Client: The surface covered here is a compact patch of loops and short helical stretches on an mRNA interferase toxin of the RelE/StbE family from Duganella. It mixes greasy and aromatic side chains with exposed backbone and an acidic residue. The binder is an antibody Fv, with heavy chain HC and light chain LC.

Target: MNARWTRRAAQDRKSLFDYIEQRSVEGAISTDEEIRKMATLIADFPHLGHQGRVSGTFEFDITKQIVLVYRLRPRLQVVEFLRVIHTRRDFP
Starting Fv: VH: EVQLVESGGVLVKPGGSLKLSCAASGFTFSSYLMSWVRQTPEKRLEWVATINKAGDTTYYTDDVKGRFTVSRDNARNNLFLQMSHLRSEDTGIYYCSREQGSMGFDFWGRGTTLTVSS VL: DIQMTQSPTSLSVSVGETVTITCRISENVNNGVAWYQQKEGKSPQLLVYAGSYLADGVPSRFSGSGSGTQYSLKINSLQSEDFGNYYCQHRLGPSTTFGGGTKVEIK

Computed backbone of the complex, before any changes:
Amino acid sequence: MNARWTRRAAQDRKSLFDYIEQRSVEGAISTDEEIRKMATLIADFPHLGHQGRVSGTFEFDITKQIVLVYRLRPRLQVVEFLRVIHTRRDFP
Amino acid sequence: EVQLVESGGVLVKPGGSLKLSCAASGFTFSSYLMSWVRQTPEKRLEWVATINKAGDTTYYTDDVKGRFTVSRDNARNNLFLQMSHLRSEDTGIYYCSREQGSMGFDFWGRGTTLTVSS
Amino acid sequence: DIQMTQSPTSLSVSVGETVTITCRISENVNNGVAWYQQKEGKSPQLLVYAGSYLADGVPSRFSGSGSGTQYSLKINSLQSEDFGNYYCQHRLGPSTTFGGGTKVEIK
Repeated sequence: MNARWTRRAAQDRKSLFDYIEQRSVEGAISTDEEIRKMATLIADFPHLGHQGRVSGTFEFDITKQIVLVYRLRPRLQVVEFLRVIHTRRDFP
Repeated sequence: EVQLVESGGVLVKPGGSLKLSCAASGFTFSSYLMSWVRQTPEKRLEWVATINKAGDTTYYTDDVKGRFTVSRDNARNNLFLQMSHLRSEDTGIYYCSREQGSMGFDFWGRGTTLTVSS
Repeated sequence: DIQMTQSPTSLSVSVGETVTITCRISENVNNGVAWYQQKEGKSPQLLVYAGSYLADGVPSRFSGSGSGTQYSLKINSLQSEDFGNYYCQHRLGPSTTFGGGTKVEIK
């Protein structure tokens, strides 16, 4: 499938990068590399994620702290990335 | 028109080696995951191997790990399966197939028959 | 290792009957299920992908359904060209498994 990033997911990804970069530039780069790598893997194997908290979505744990949220558009051959969530920051 | 044409299946003695080929045409070969699937004489379908679009990551069923190597030449639109230490249970029809995400194996070649027998 | 149990193993049916084939899977595969038809002497052909989507050119008498660990292929009003072998497949990740097959033959 082809990966598509929503505006919100792209904003999440940038916000996460900026947050980590304040503490470690190397950590920010490494984390963003992992996000890109896993997004590519999900585009090849879209059913890897578990059922998401929102009906019709899937979730894949990048790390214990970072969750990638996506949905499948099979007729369009698109994996649509909806959110990049930092669980300790973005979940109560 | 999408075409996948397998070749190289023959009779081989146990312990032997063989390389299968699959020629692809009618589509952008480098845009697809490619797989080998075999069909046993009992008509069971068994996934053998998958290679990613770039050809740098390969996946194998446990039964063939260390004996089989899948590769691709994106410049020439060819998929390959190098097999060694062949066993009688490797006997079957070997299909190459393409895959795109959750579409399953949407196109299969006609197959090439491998017989491993003494 | 994800195991798939496809049932029934064979069916003897007449044209016009409704057929249901079931695939039970040892783990939740998140709708990563496909169905294939193989006619005698031919390679498999994709019928259904992602649990319920019909492949291009597949007649609407075919339908896929299910979720989690159980999926079904249904053939409404079976036609003479529908006799053959049917296989389910899961692809959760890089590894994939096919069901044991169902032979659908003339009664």

Consultant: Each effect discussed here rests on how a structure prediction model scores the interface; the structures are computed too, and nothing is measured. Numbering runs sequentially along each chain. Residues marked HC or LC are the antibody's; unmarked ones are the target's. In the starting model, HC Leu33 and HC Tyr59 sit on Phe45, while LC CDR1 and CDR3 line His47 and Leu48. The starting Fv is the first reference.

Client: LC Asn30 is in CDR-L1. What does N30F do?

Consultant: The modelled interaction stays about the same, so the reference is unchanged. Asn30 uses its side chain to hydrogen-bond the backbone of His47 and Gly49, and its own backbone also bonds to His47. Phe30 keeps only the backbone bond, but packs against His50, Gln51 and Phe58. Presumably the added aromatic contact offsets the lost polar ones.

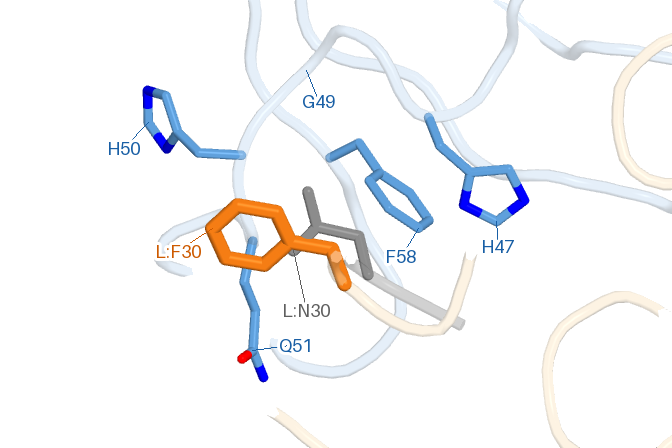
LC N30F with His47, Gly49, His50, Gln51 and Phe58; old side chain gray, new one orange, target residues blue. Here and below, any dashes link polar atoms that lie close in one sampled model; the discussion ignores those that don't recur across predictions.

Client: Two positions along is LC Gly32, with no side chain at all. What about G32T?

Consultant: The modelled interaction gets weaker, and the reference stands. Gly32 gives a backbone hydrogen bond to His47. For the Thr32 mutant the model finds no placement it trusts, so there are no new contacts to read. A likely reason is that the bulkier side chain doesn't fit so close to His47.

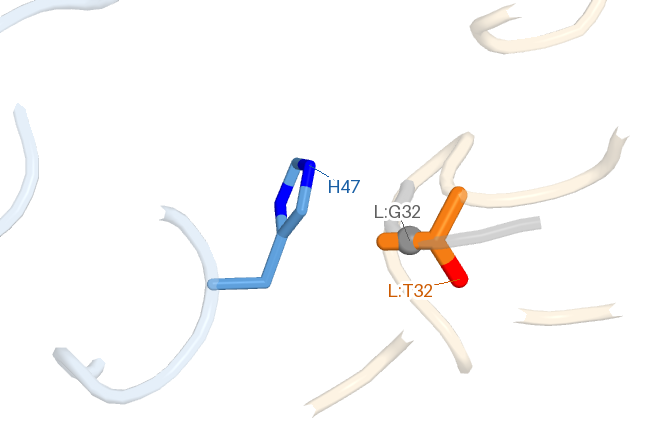
LC G32T beside His47.

Client: In CDR-L3, LC Leu92 packs against His47 and shares a backbone-to-backbone hydrogen bond with Leu48. How does L92R fare?

Consultant: It makes the modelled interaction stronger, and Arg92 enters the reference. Both of leucine's contacts survive, and the arginine side chain adds a hydrogen bond to the backbone of Leu48. That extra polar contact probably explains the gain, since leucine's side chain can't form one.

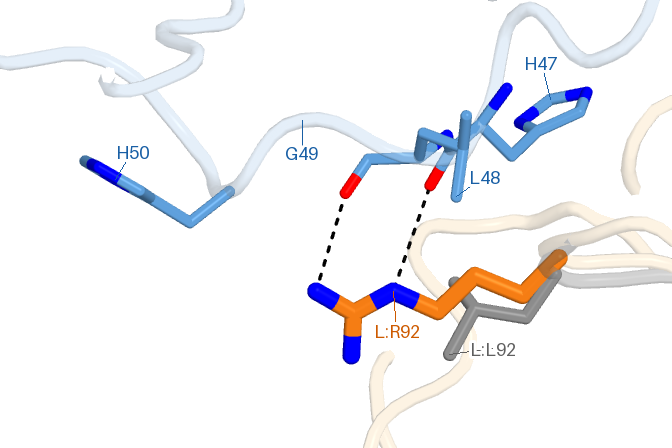
LC L92R with His47, Leu48, Gly49 and His50.

Client: On the heavy chain, HC Tyr59 in CDR-H2 rests on Phe45. Does Y59W change anything?

Consultant: Nothing notable: the modelled interaction is level with the reference, which keeps Tyr59. Trp59 rests on Phe45 just as tyrosine does. One aromatic ring seems to substitute for another here.

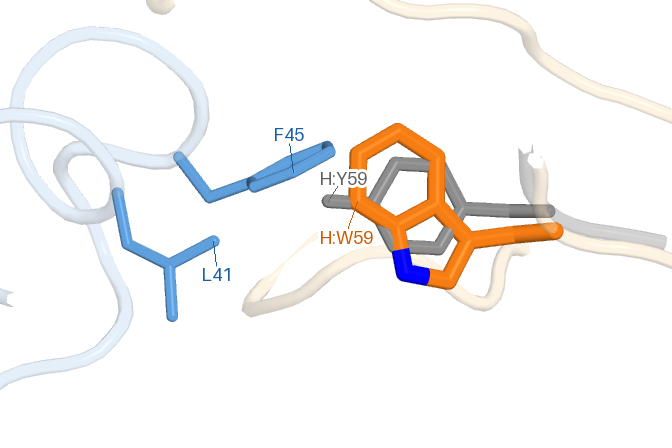
HC Y59W with Leu41 and Phe45.

Client: Back to LC 92, now arginine. What if it becomes aromatic, with R92Y?

Consultant: The modelled interaction weakens, so Arg92 stays. Tyr92 still packs on His47 and keeps the backbone pairing with Leu48, but the side-chain hydrogen bond to Leu48's backbone is gone. LC Tyr49 also loses its contact with Pro74. The missing side-chain bond is the likeliest cause, though the change at Tyr49 may contribute.

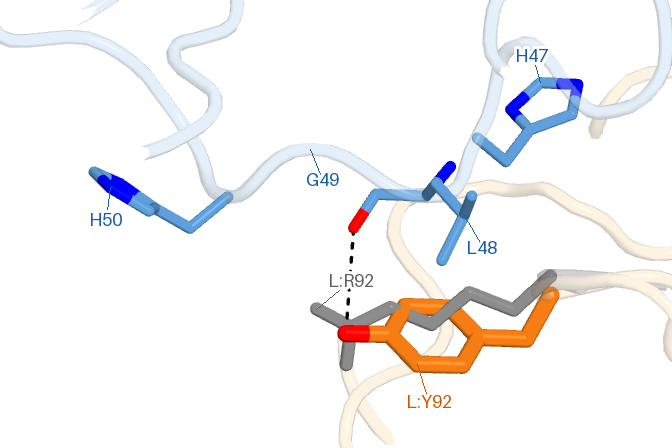
LC R92Y with His47, Leu48, Gly49 and His50.

Client: LC Gly32 again, with a smaller side chain than threonine: G32S?

Consultant: This mutant is also weaker in the model, and glycine remains. In the current reference Gly32 only just reaches His47, whereas Ser32 packs against it. More contact therefore doesn't mean a better interface here; perhaps even a small side chain crowds this spot.

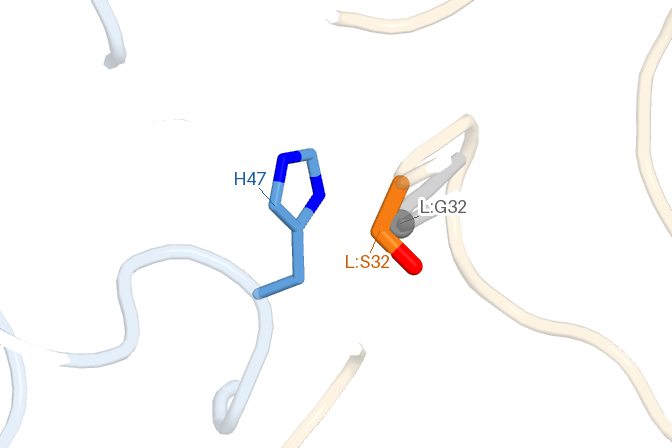
LC G32S beside His47.

Client: And LC Asn30 with a long, charged side chain, N30R?

Consultant: The modelled interaction becomes much weaker, and Asn30 is kept. Asparagine's hydrogen bonds to His47 and Gly49 and its packing on Phe58 have no reliable counterpart, because the model can't place this mutant with confidence. Arginine's size and positive charge may both be unsuited to this spot, where the uncharged Phe30 is tolerated.

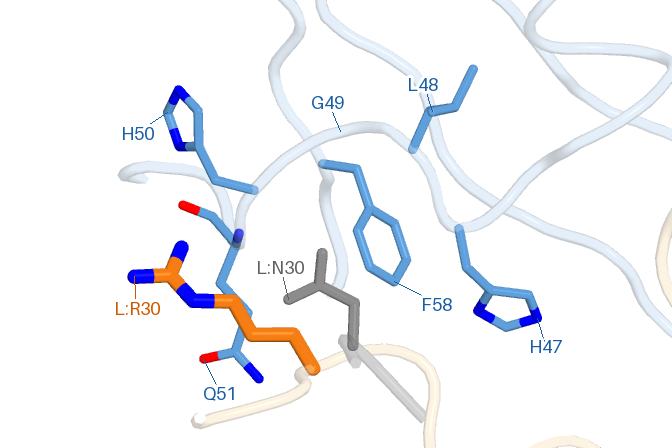
LC N30R laid onto the earlier design's pose, with His47, Leu48, Gly49, His50, Gln51 and Phe58.

Client: LC Tyr49 is a framework residue lying against Pro74. What follows from Y49D?

Consultant: A much weaker modelled interaction; the reference keeps Tyr49. Again there is no dependable pose, so the new contacts are unknown. Aspartate swaps a large aromatic ring for a short, negatively charged side chain, which is probably a poor partner for a proline.

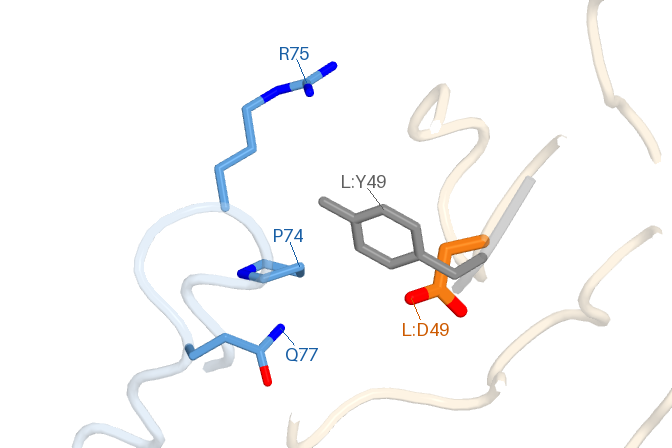
LC Y49D laid onto the earlier design's pose, with Pro74, Arg75 and Gln77.

Client: HC Ser102, in CDR-H3, makes only slight contact with Pro46 in the current reference. What does S102W do?

Consultant: It strengthens the modelled interaction and joins the reference. Trp102 packs across Met1, Pro46, His47, Leu72 and Pro74, and its backbone hydrogen-bonds to His47. Other contacts shift as well. HC Lys53 gains hydrogen bonds to Asn2 and to the backbone of Met1, and LC Asn30 gains one to the backbone of Leu48. In exchange, Asn30 leaves Phe58, and LC Tyr49 and LC Tyr53 leave Pro74. The large aromatic surface on a mostly nonpolar patch is the probable driver, but its share can't be separated from the rearrangement around it.

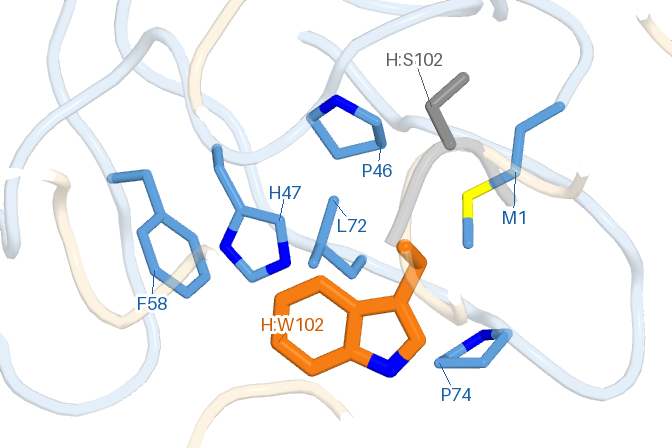
HC S102W, with the old binder laid onto the new pose, and Met1, Pro46, His47, Phe58, Leu72 and Pro74.

Client: Next to LC Arg92 is LC Arg91, packed on Phe45. How does R91Y compare?

Consultant: The modelled interaction gets stronger, and Tyr91 is carried forward. The contact moves from Phe45 to His47, where two aromatic side chains can now meet. Elsewhere, HC Lys53 forms a salt bridge with Asp44. Both changes may help; removing a positive charge near Lys53 could be part of it, though the contacts don't prove that.

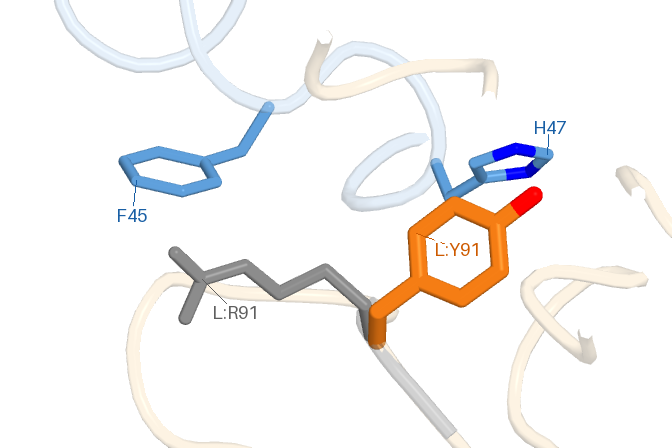
LC R91Y with Phe45 and His47.

Client: HC Gly101 sits just before the new tryptophan and lightly touches Asp44, Pro46 and His47. What about G101Q?

Consultant: The modelled interaction is much weaker, so Gly101 stays. Gln101 packs on Asp44 and Pro46, yet HC Lys53 loses both its salt bridge with Asp44 and its hydrogen bond to Asn2, and LC Asn30 loses its bond to Leu48's backbone. The bulk of glutamine likely disturbs the neighbouring polar contacts more than its own packing repays.

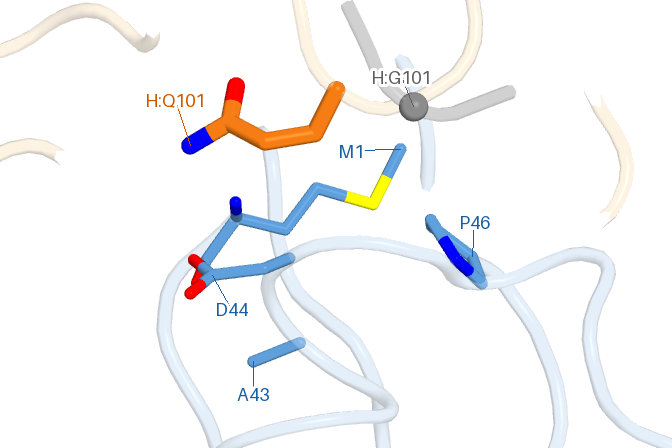
HC G101Q with Met1, Ala43, Asp44 and Pro46.

Client: LC Val29, in CDR-L1, has only a marginal contact with His47. Does V29T matter?

Consultant: It does: the modelled interaction gets weaker, and valine is retained. Thr29 has the same marginal contact, so the local picture doesn't account for the drop. The one listed difference is distant, the loss of the salt bridge between HC Lys53 and Asp44, and how this replacement would cause it is unclear.

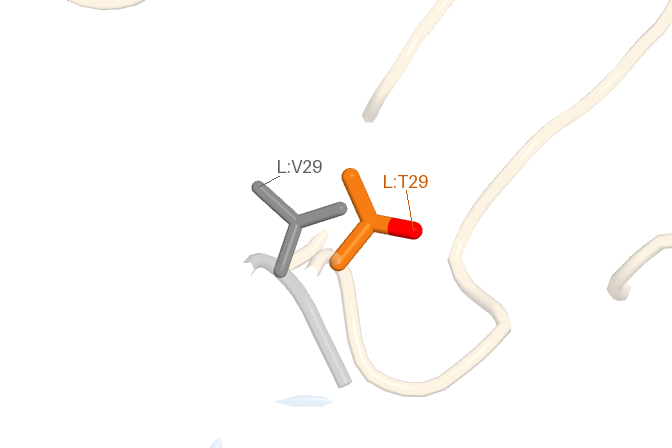
LC V29T, with no target residue close enough to be drawn.

Client: HC Leu33, in CDR-H1, packs on Asp44 and Phe45. With an acidic residue there, what does L33K give?

Consultant: A weaker modelled interaction, leaving Leu33 in the reference. Lys33 still packs on Asp44 and its side chain hydrogen-bonds to that residue's backbone, but it gives up Phe45. HC Lys53 loses its salt bridge with Asp44 and its bond to Met1's backbone, and HC Trp102 no longer packs on Met1. LC Arg92 does gain packing on Leu48. A second lysine beside Asp44 probably competes with or repels the first.

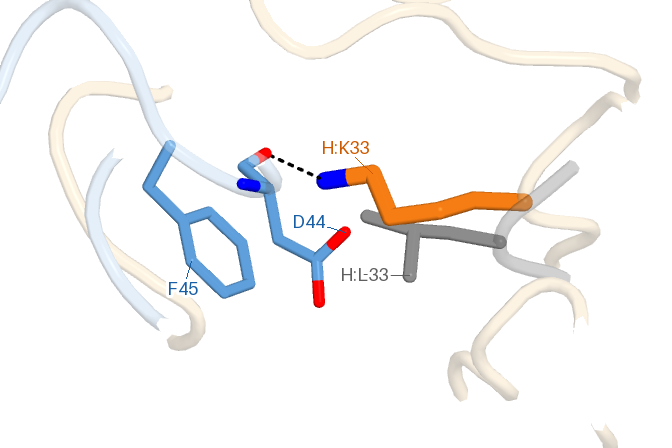
HC L33K with Asp44 and Phe45.

Client: LC Gly32 once more, this time with a rigid residue: G32P?

Consultant: The modelled interaction becomes much weaker, and glycine holds its place. Pro32 packs on His47, but nearby LC Asn30 loses its backbone and side-chain hydrogen bonds to His47, along with its side-chain bond to Leu48's backbone. Proline's stiffness plausibly reshapes the loop that presents Asn30.

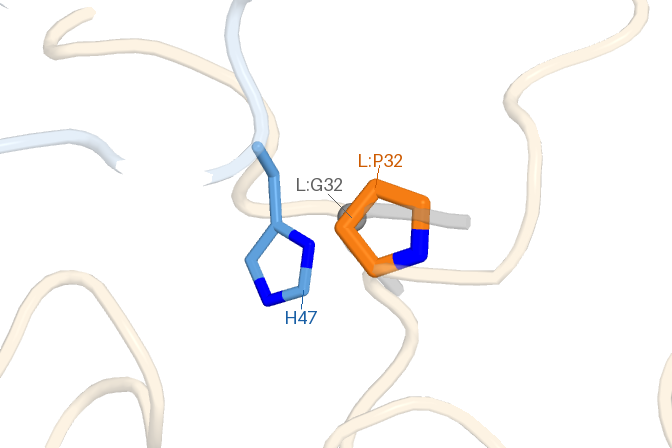
LC G32P beside His47.

Client: Last, LC Gly93 in CDR-L3, which grazes Phe45 and Leu48. What is the effect of G93R?

Consultant: The modelled interaction weakens, and Gly93 remains. Arg93 packs on Phe45, but LC Pro94 loses its own packing there, and the salt bridge between HC Lys53 and Asp44 disappears. The large side chain seems to displace a contact rather than add one.

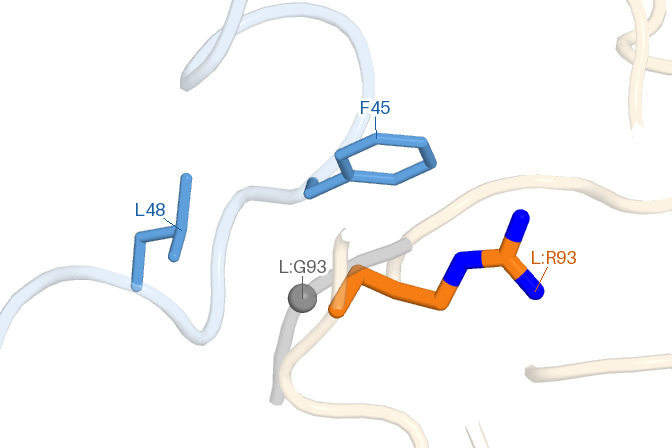
LC G93R with Phe45 and Leu48.

Client: Which design is the overall best, then?

Consultant: The one carrying LC L92R, HC S102W and LC R91Y together. Its modelled interaction is far stronger than the starting Fv's, and the predicted interface is confident. Whether it binds in reality is unknown.

Final Fv: VH: EVQLVESGGVLVKPGGSLKLSCAASGFTFSSYLMSWVRQTPEKRLEWVATINKAGDTTYYTDDVKGRFTVSRDNARNNLFLQMSHLRSEDTGIYYCSREQGWMGFDFWGRGTTLTVSS VL: DIQMTQSPTSLSVSVGETVTITCRISENVNNGVAWYQQKEGKSPQLLVYAGSYLADGVPSRFSGSGSGTQYSLKINSLQSEDFGNYYCQHYRGPSTTFGGGTKVEIK

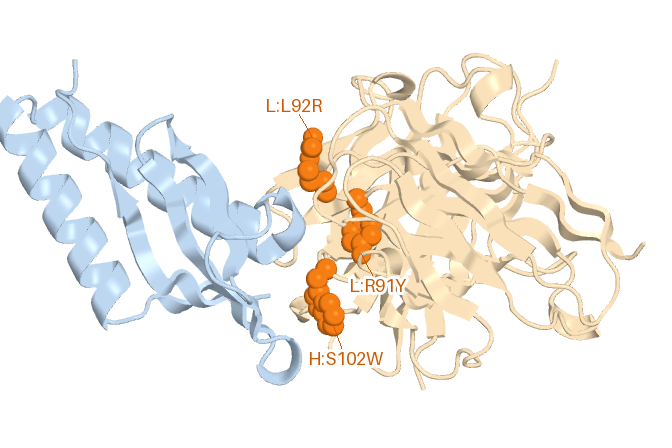
The whole final complex, target pale blue and binder pale orange, with the side chains that differ from the start as orange spheres.

Client: What does this target want from a binder?

Consultant: The predictions favor a large aromatic at HC 102, spread over Met1, Pro46 and Pro74, and an aromatic at LC 91 against His47. At LC 92 they favor arginine over both leucine and tyrosine, most likely for its reach to Leu48's backbone.

At HC 33, leucine does better than lysine against Phe45, and at HC 59 tyrosine and tryptophan are interchangeable. LC Asn30 suits the exposed backbone of His47, Leu48 and Gly49; phenylalanine matches it in the starting design, but arginine does not. HC Lys53 is worth protecting: its salt bridge with Asp44 is missing from several weaker mutants, although no replacement tests that lysine directly.

The predictions advise against any side chain at LC 32, where serine, threonine and proline all weaken the modelled interaction. Glycine is also preferred at HC 101 and LC 93, on the evidence of one bulky replacement each. Aspartate at LC 49 looks harmful, and valine is the safer choice at LC 29, for reasons the contacts leave open. The broader lesson is that a new contact helps only if the neighbouring ones survive it.